The target is a toxin from Spirosomataceae.

Target sequence: MYELRVTQSAIQDITEILIYTLLEFGENQSKKYENQIDEHIRSIGINPFIGHSRIDIPKECLALPFGGHVLVYKIENSTIFILRVLNQRMDFLNLF

Starting nanobody, numbered sequentially along the chain: QVQLQESGGGLVQAGGSLRLSCAASGTVSSQKSMGWYRQAPGKEREFVATIDRDGIRIYADSVKGRFTISRDNAKNTVYLQMNSLKPEDTAVYYCAVSKGGFLSVLLKYGYWGQGTQVTVSS

The predicted pose of the binder on its target:
Amino acid sequence: MYELRVTQSAIQDITEILIYTLLEFGENQSKKYENQIDEHIRSIGINPFIGHSRIDIPKECLALPFGGHVLVYKIENSTIFILRVLNQRMDFLNLF
Amino acid sequence: QVQLQESGGGLVQAGGSLRLSCAASGTVSSQKSMGWYRQAPGKEREFVATIDRDGIRIYADSVKGRFTISRDNAKNTVYLQMNSLKPEDTAVYYCAVSKGGFLSVLLKYGYWGQGTQVTVSS
């Protein structure tokens, strides 16, 4: 099983997503989405190769889409770095 | 109700090691996440590490492989092995237990202990 590290940017991304979901859709939807994020990060920890490379993110990174967002991460020396959680509609070329 | 008792803090020279322990008592489910935060003087609490019941470990990038979290589910105890300590690791370290998954610890929800002081001298 891989070790996971989370960047401060990823923590902030998740926080902003859950605040938005809470304000727009209420507490139940925010908790559901929190669980969904938790499960996808857990799944990456179990098998980090479930994400995909993309031309619009750095070549060392993988992307795992879920619920209108994309987890962007990389693997180095048996450690998984959760880098960002981005809205699927963003232009990723300008973010990296 | 959950009660948390941290131990293992102290004064150590830079480059040294400490091992923190936190025993949880009360109604702690085997599916709950446990973890550590720290607060340096004049700063907000920051996430250090969390481990869930299945042993998935998540660390803040700032500890860069110097810290290892582990848990003993039979004893409801979480440990933080801290190696290669630096003066910037000086803080009060808090044990945390989450009602939910590891994101709850990462996002600062849940129950907190009283803290244990770690001081790293140069």
């Amino acid at each position: 099983m891989y070790e996971l590290r989370v960047t401060q940017s990823a923590i902030q991304d998740i926080t902003e997503i859950l605040i938005y979901t809470l304000l727009e859709f209420g507490e139940n939807q925010s908790k559901k989405y929190e669980n969904q994020i938790d499960e996808h990060i857990r799944s990456i920890g179990i098998n980090p190769f479930i994400g995909h490379s993309r031309i619009d993110i750095p070549k060392e990174c993988l992307a795992l889409p879920f619920g209108g967002h994309v987890l962007v991460y990389k693997i180095e020396n048996s450690t998984i770095f959760i880098l960002r959680v981005l809205n699927q509609r963003m232009d990723f070329l300008n973010l990296f | 109700q959950v009660q948390l008792q941290e131990s293992g803090g102290g004064l150590v020279q830079a480059g040294g090691s400490l091992r923190l322990s936190c025993a949880a008592s009360g109604t702690v489910s085997s599916q709950k996440s446990m973890g550590w935060y720290r607060q340096a003087p004049g700063k907000e609490r920051e996430f250090v590490a969390t481990i869930d019941r299945d042993g998935i470990r998540i660390y803040a990038d700032s500890v860069k492989g110097r810290f290892t979290i582990s848990r003993d589910n039979a004893k409801n105890t979480v440990y933080l092995q801290m190696n290669s300590l630096k003066p910037e690791d000086t803080a009060v370290y808090y044990c945390a237990v989450s009602k939910g998954g590891f994101l709850s610890v990462l996002l600062k929800y849940g129950y907190w202990g009283q803290g244990t002081q770690v001081t790293v001298s140069s």

All structures and binding outcomes here are computed predictions, with no measurements behind them.

## Variant 1: Y109R

What Y109R does to predicted binding, relative to the starting design, is improve it. The binder's Tyr109, in CDR3, only grazes Glu34 on a target helix. Arginine brings a positive charge and forms a salt bridge with that carboxylate, which probably explains the gain. This variant becomes the baseline.

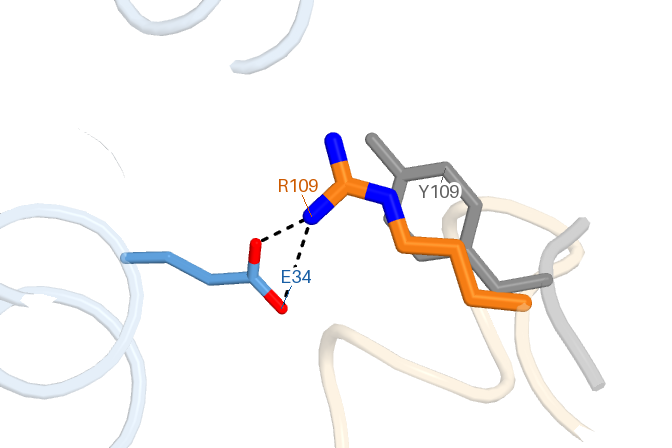
Y109R beside target Glu34, with the old side chain gray, the new one orange and target residues blue. The close-ups each come from a single predicted structure, whose polar contacts are dashed; the text counts only contacts that most of the models share.

## Variant 2: S29D

Evaluated S29D. Predicted verdict: neutral. Neither serine nor aspartate makes a lasting target contact from this CDR1 position, so the new charge has no evident partner. Small contact shifts in CDR2 make no net difference, and the baseline stays.

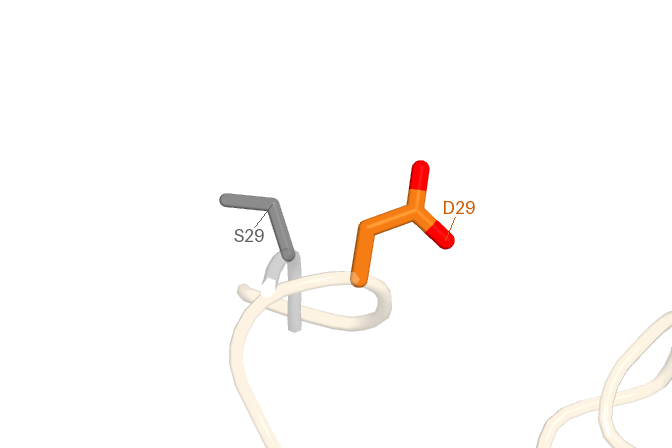
S29D, with no target residue near enough to draw.

## Variant 3: R57F

Carrying R57F, the nanobody is predicted to bind more weakly than the baseline. Arg57, in CDR2, makes a main-chain hydrogen bond with Leu4 on a target strand. Phenylalanine loses that bond and lies against target Glu3, an acidic neighbor likely to suit arginine better than a nonpolar ring. The edit is dropped.

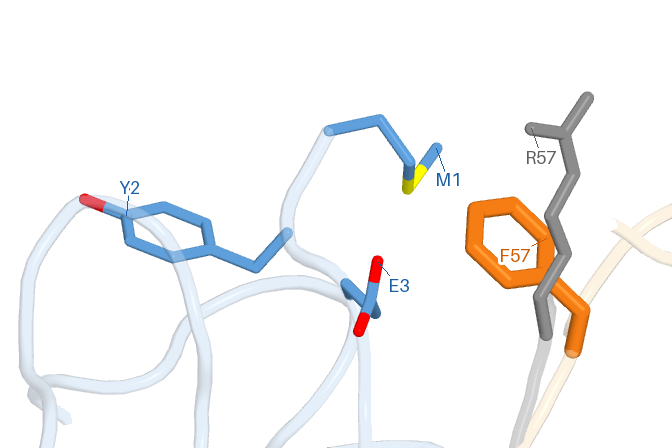
R57F with target Met1, Tyr2 and Glu3.

## Variant 4: R57Q/G101S

In the model, R57Q/G101S renders the binder less sticky toward the target. Gln57 only brushes target Leu4, without the main-chain bond. In CDR3, Ser101 rests against target Asp38, which glycine hardly reached, but neighboring Phe102 loses its backbone hydrogen bond to that residue. New framework contacts do not compensate. Either edit could be responsible, and neither is kept.

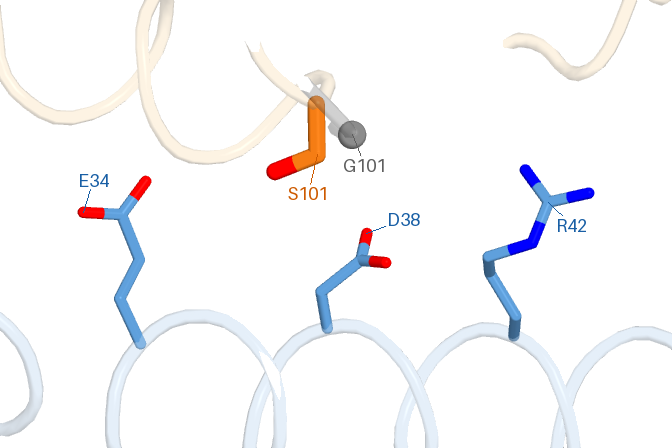
G101S with target Glu34, Asp38 and Arg42.

## Variant 5: D54N

The predicted effect of D54N on binding, relative to the baseline, is essentially nothing. Asp54, in CDR2, forms a salt bridge with target Arg42, while neutral asparagine makes only glancing contact. The bridge appears dispensable, perhaps because the binder's Asp52 pairs with the same arginine. The baseline keeps Asp54.

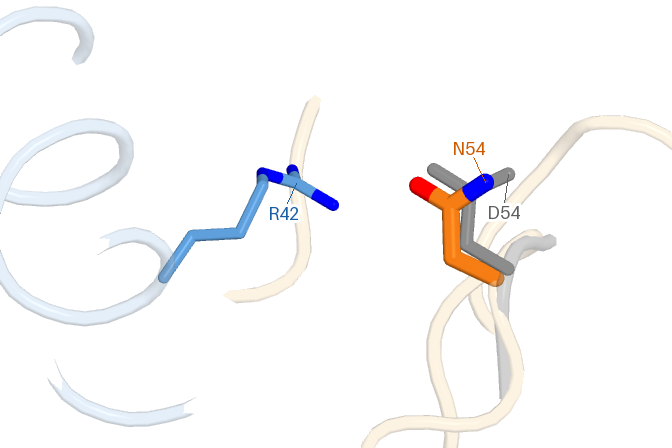
D54N with target Arg42.

## Variant 6: I58W/G101D

Evaluated I58W/G101D. Predicted verdict: a large loss. Ile58, in CDR2, normally sits against target Leu4 and Val6, but this variant has no reliable bound pose. Tryptophan may be too bulky there, and Asp101 may be repelled by target Asp38. The two explanations cannot be separated, and both edits are discarded.

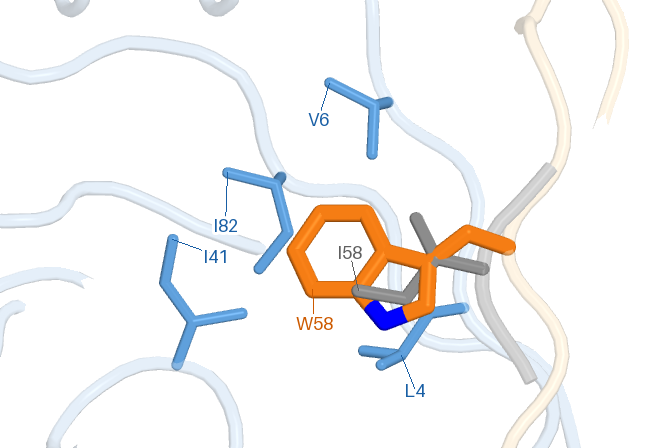
I58W with target Leu4, Val6, Ile41 and Ile82.

## Variant 7: I58L/F102L

With I58L/F102L, the nanobody is expected to be a stronger binder than the baseline. Leu58 keeps the contacts with target Leu4 and Val6 and adds Arg5. In CDR3, Leu102 retains the backbone hydrogen bond to target Asp38 but gives up the ring's packing against Asp38 and Arg42.

In the framework, Phe47 gains contact with target Val6, and Asp61 forms a salt bridge with target Arg5 and meets Phe81, although Arg57 loses its bond to Leu4. The binder may sit better along the strand, but neither edit can take sole credit. Both enter the baseline.

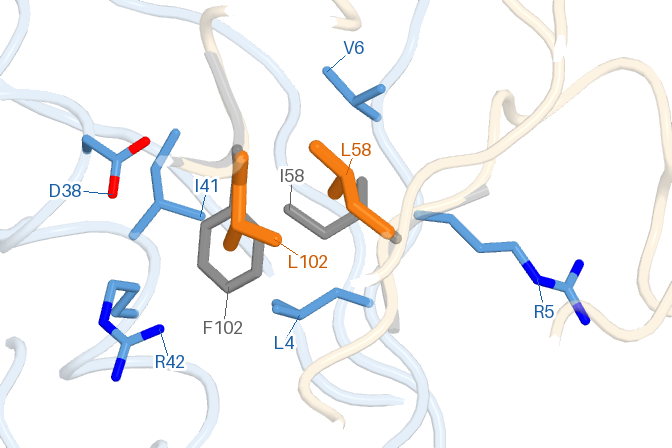
I58L/F102L with target Leu4, Arg5, Val6, Asp38, Ile41 and Arg42.

## Variant 8: I56F/G110A

As modelled, I56F/G110A makes the binder stickier toward the target. In CDR2, Ile56 touches target Arg42, whereas the broader Phe56 also reaches Leu4 and Gly45, spanning strand and helix. Glycine's lack of a side chain plausibly leaves room for the ring. Asp54 loses its salt bridge in this model.

CDR3 position 110 has no persistent target contact before or after. That makes Phe56 the more visible explanation, though an effect of alanine on the loop remains possible. Both edits carry forward.

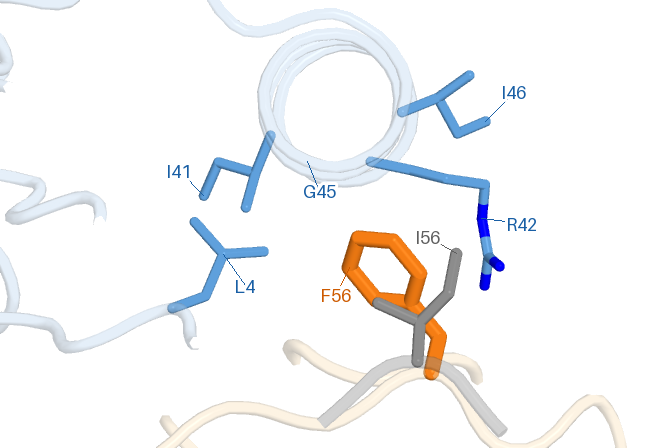
I56F with target Leu4, Ile41, Arg42, Gly45 and Ile46.

## Variant 9: D52L

What D52L is predicted to do to binding is improve on the baseline. It trades a CDR2 salt bridge with target Arg42 for packing against the same residue. Leu58 also regains contact with target Arg5, and Leu102 reaches target Ile41. Arginine has a long hydrocarbon stem, and covering it with leucine may be worth more than a charge pair that is costly to strip of water. This is the new baseline.

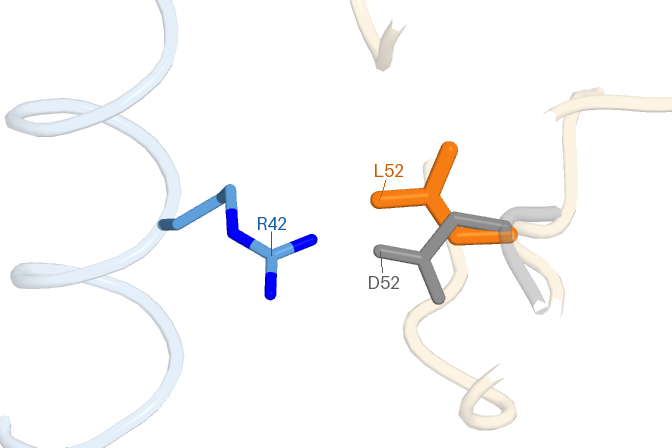
D52L with target Arg42.

## Variant 10: L102A

Evaluated L102A. Predicted verdict: loss. Alanine preserves the backbone hydrogen bond to target Asp38 but is too short to reach Ile41. The binder's Phe56 and Leu58 also slip away from target Gly45 and Arg5, respectively. The leucine side chain seems to contribute useful nonpolar packing, and it stays.

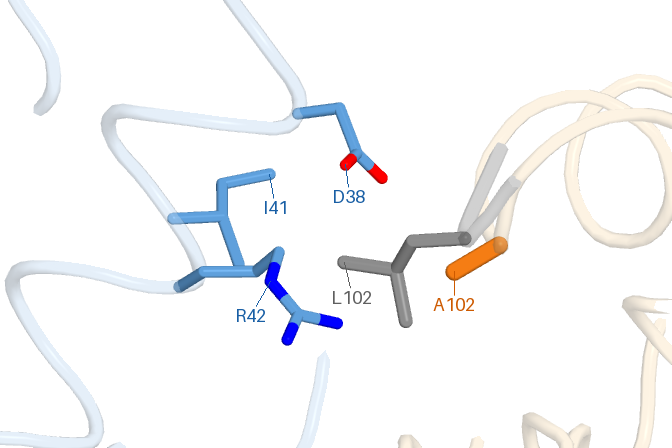
L102A with target Asp38, Ile41 and Arg42.

## Variant 11: R57Y

Carrying R57Y, the nanobody is predicted to be a much weaker binder than the baseline. Arg57 now only skims target Leu4, and tyrosine settles against Glu3, as phenylalanine did. The contacts do not account for so large a drop, though losing a positive charge near that glutamate may contribute. The edit is not kept.

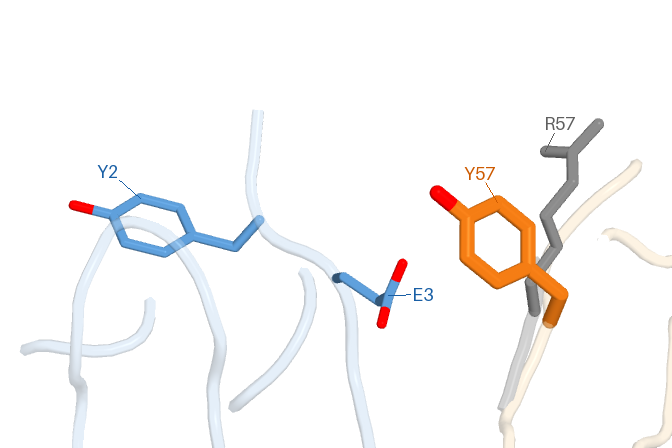
R57Y with target Tyr2 and Glu3.

## Variant 12: R57S/L102I

In the prediction, R57S/L102I leaves the binder less sticky toward the target. Ser57 grazes target Leu4 just as arginine does, and Ile102 keeps both the bond to target Asp38 and the packing on Ile41. Apart from Phe56 parting from target Gly45, the contacts offer little explanation. The decline fits the other replacements of Arg57, but isoleucine may share the blame. The baseline stands.

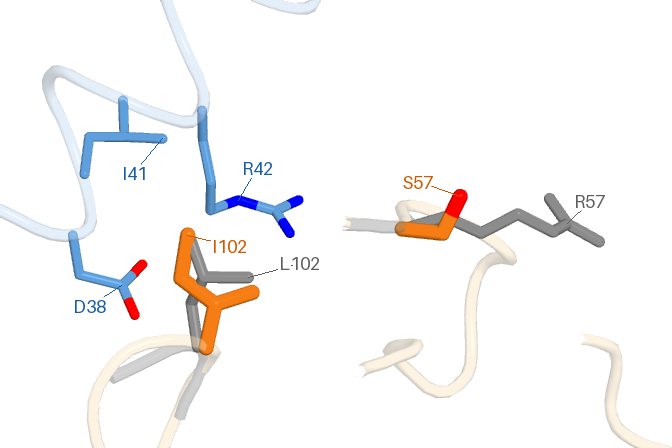
R57S/L102I with target Asp38, Ile41 and Arg42.

## Variant 13: L58K

What L58K does to predicted binding is reduce it sharply. Leu58 lies along target Leu4, Arg5 and Val6, and with lysine no dependable pose emerges. A positive charge is probably hard to bury among these hydrophobic side chains, especially near an arginine. Leu58 is retained.

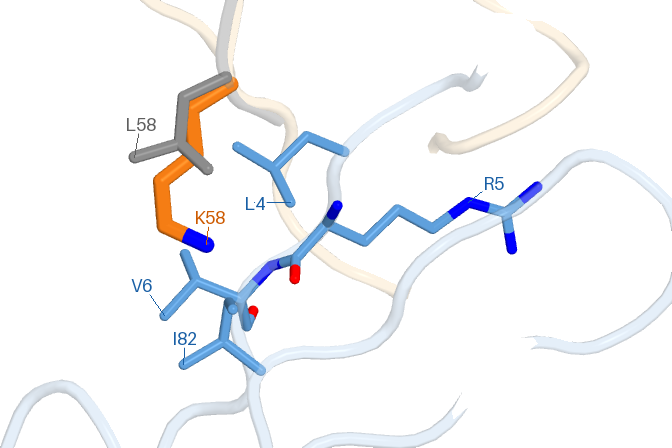
L58K laid onto the earlier design's pose, with target Leu4, Arg5, Val6 and Ile82.

## Variant 14: Y59L/L102H

Evaluated Y59L/L102H. Predicted verdict: a large loss. In CDR2, Leu59 preserves tyrosine's contact with target Glu3 and its main-chain bonds to Leu4 and Val6. His102 rests on target Asp38 but loses both the hydrogen bond to it and the packing on Ile41, while Leu107 leaves target Ile14. The visible damage is in CDR3, which points toward histidine without clearing Y59L. Neither edit is adopted.

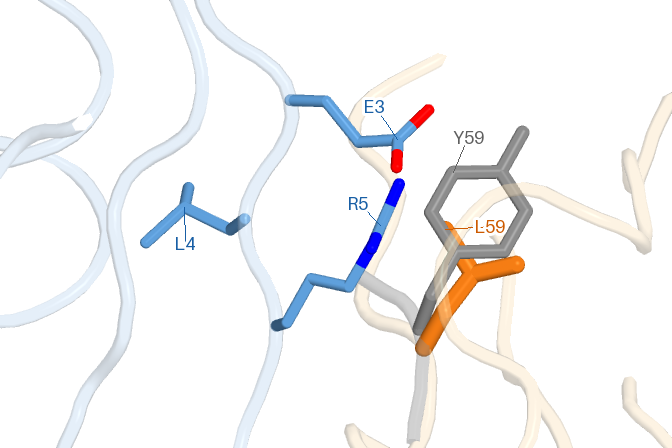
Y59L with target Glu3, Leu4 and Arg5.

## Variant 15: L52F/L58F

With L52F/L58F, the nanobody is expected to bind far more weakly than the baseline. Phe52 loses leucine's hold on target Arg42. Phe58 still touches target Leu4, Arg5 and Val6, but Asp61 loses its Arg5 salt bridge and its Phe81 contact, and the CDR3 contacts rearrange. One or both rings may be too large for the fit. Both leucines stay.

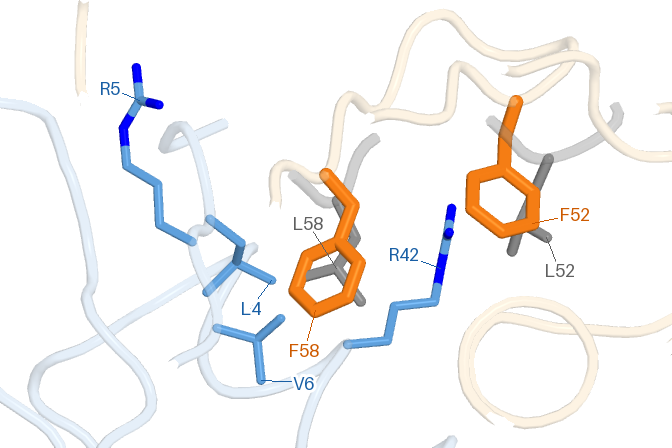
L52F/L58F with target Leu4, Arg5, Val6 and Arg42.

## Variant 16: L58Q

In the model, L58Q renders the binder much less sticky toward the target. Glutamine touches the same strand residues and even adds a hydrogen bond to the backbone of target Val6. However, Tyr59 loses its main-chain bond to target Leu4 and its contact with Glu3, and Phe47 leaves Val6. A polar amide in this hydrophobic spot seems to disturb the strand pairing. The edit is dropped.

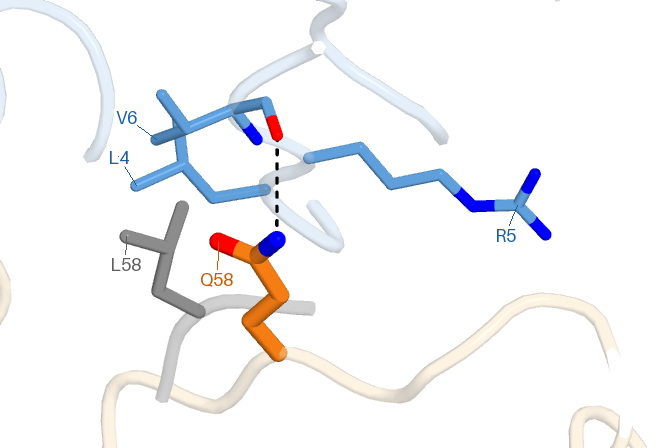
L58Q with target Leu4, Arg5 and Val6.

## Variant 17: R109K

The computed effect of R109K on binding is next to nothing. Lysine forms a salt bridge with target Glu34 just as arginine does, suggesting that the positive charge matters more than the group carrying it. The baseline keeps Arg109.

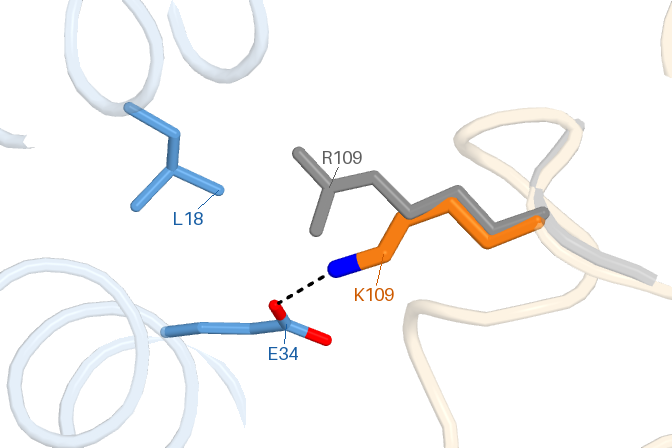
R109K with target Leu18 and Glu34.

## Variant 18: L58F/L103K

Evaluated L58F/L103K. Predicted verdict: a large loss. In the baseline, Leu58 lines the target strand and Leu103, in CDR3, nestles against Glu34, Ile37 and Asp38 on the helix. The variant yields no trustworthy pose. Despite the nearby acids, lysine may be a poor partner for Ile37, but Phe58 also appeared in an earlier large loss and could be the cause. Neither edit is kept.

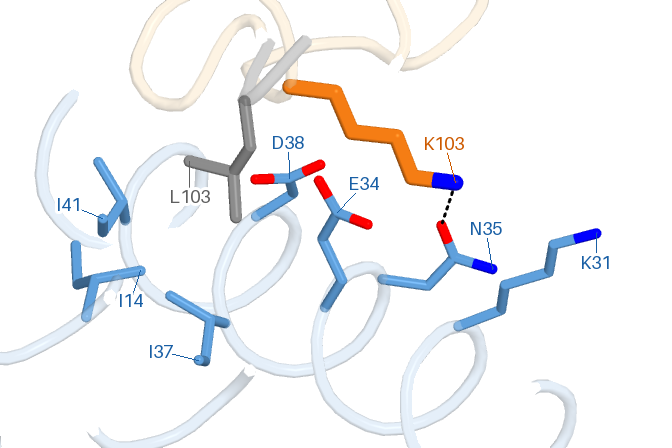
L103K with target Ile14, Lys31, Glu34, Asn35, Ile37, Asp38 and Ile41.

## Final design

The best design is variant 9, which carries D52L/I56F/I58L/F102L/Y109R/G110A. It is predicted to bind far better than the starting nanobody, with a confidently modelled interface.

Final sequence: QVQLQESGGGLVQAGGSLRLSCAASGTVSSQKSMGWYRQAPGKEREFVATILRDGFRLYADSVKGRFTISRDNAKNTVYLQMNSLKPEDTAVYYCAVSKGGLLSVLLKRAYWGQGTQVTVSS

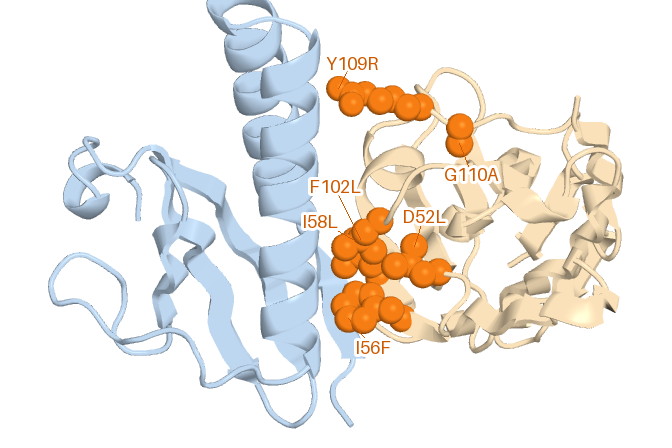
The whole final complex, with the target pale blue, the binder pale orange and side chains that differ from the start as orange spheres.

## What the target wants

Along the target strand from Glu3 to Val6, the predictions favor main-chain pairing through the binder's Tyr59 and Asp61, supported by Phe47 and the salt bridge from Asp61 to target Arg5. Binder position 58 suits a medium-sized aliphatic side chain such as leucine. Lysine and glutamine are strongly disfavored there, as is every tested pair that puts an aromatic ring at that position. Arg57 is best retained despite its sparse contact, since every variant replacing it fares worse.

Around target Ile41, Arg42 and Gly45, the predictions favor nonpolar packing from Leu52, Phe56 and Leu102. Leucine outperforms aspartate at 52 and alanine at 102, while the support for Phe56 comes from a paired edit. Asp54 bridges to Arg42 in the final model, but its charge appeared dispensable when tested alongside Asp52.

On the target helices, the favored design places Leu103 against Ile37, Leu106 against Ile11 and Leu107 against Ile14. It also keeps the backbone bond from position 102 to target Asp38 and offers target Glu34 a positive partner at 109, either arginine or lysine. The main thing to avoid is adding charge, polarity or excess bulk to the hydrophobic center, where even an extra hydrogen bond can come with much weaker predicted binding.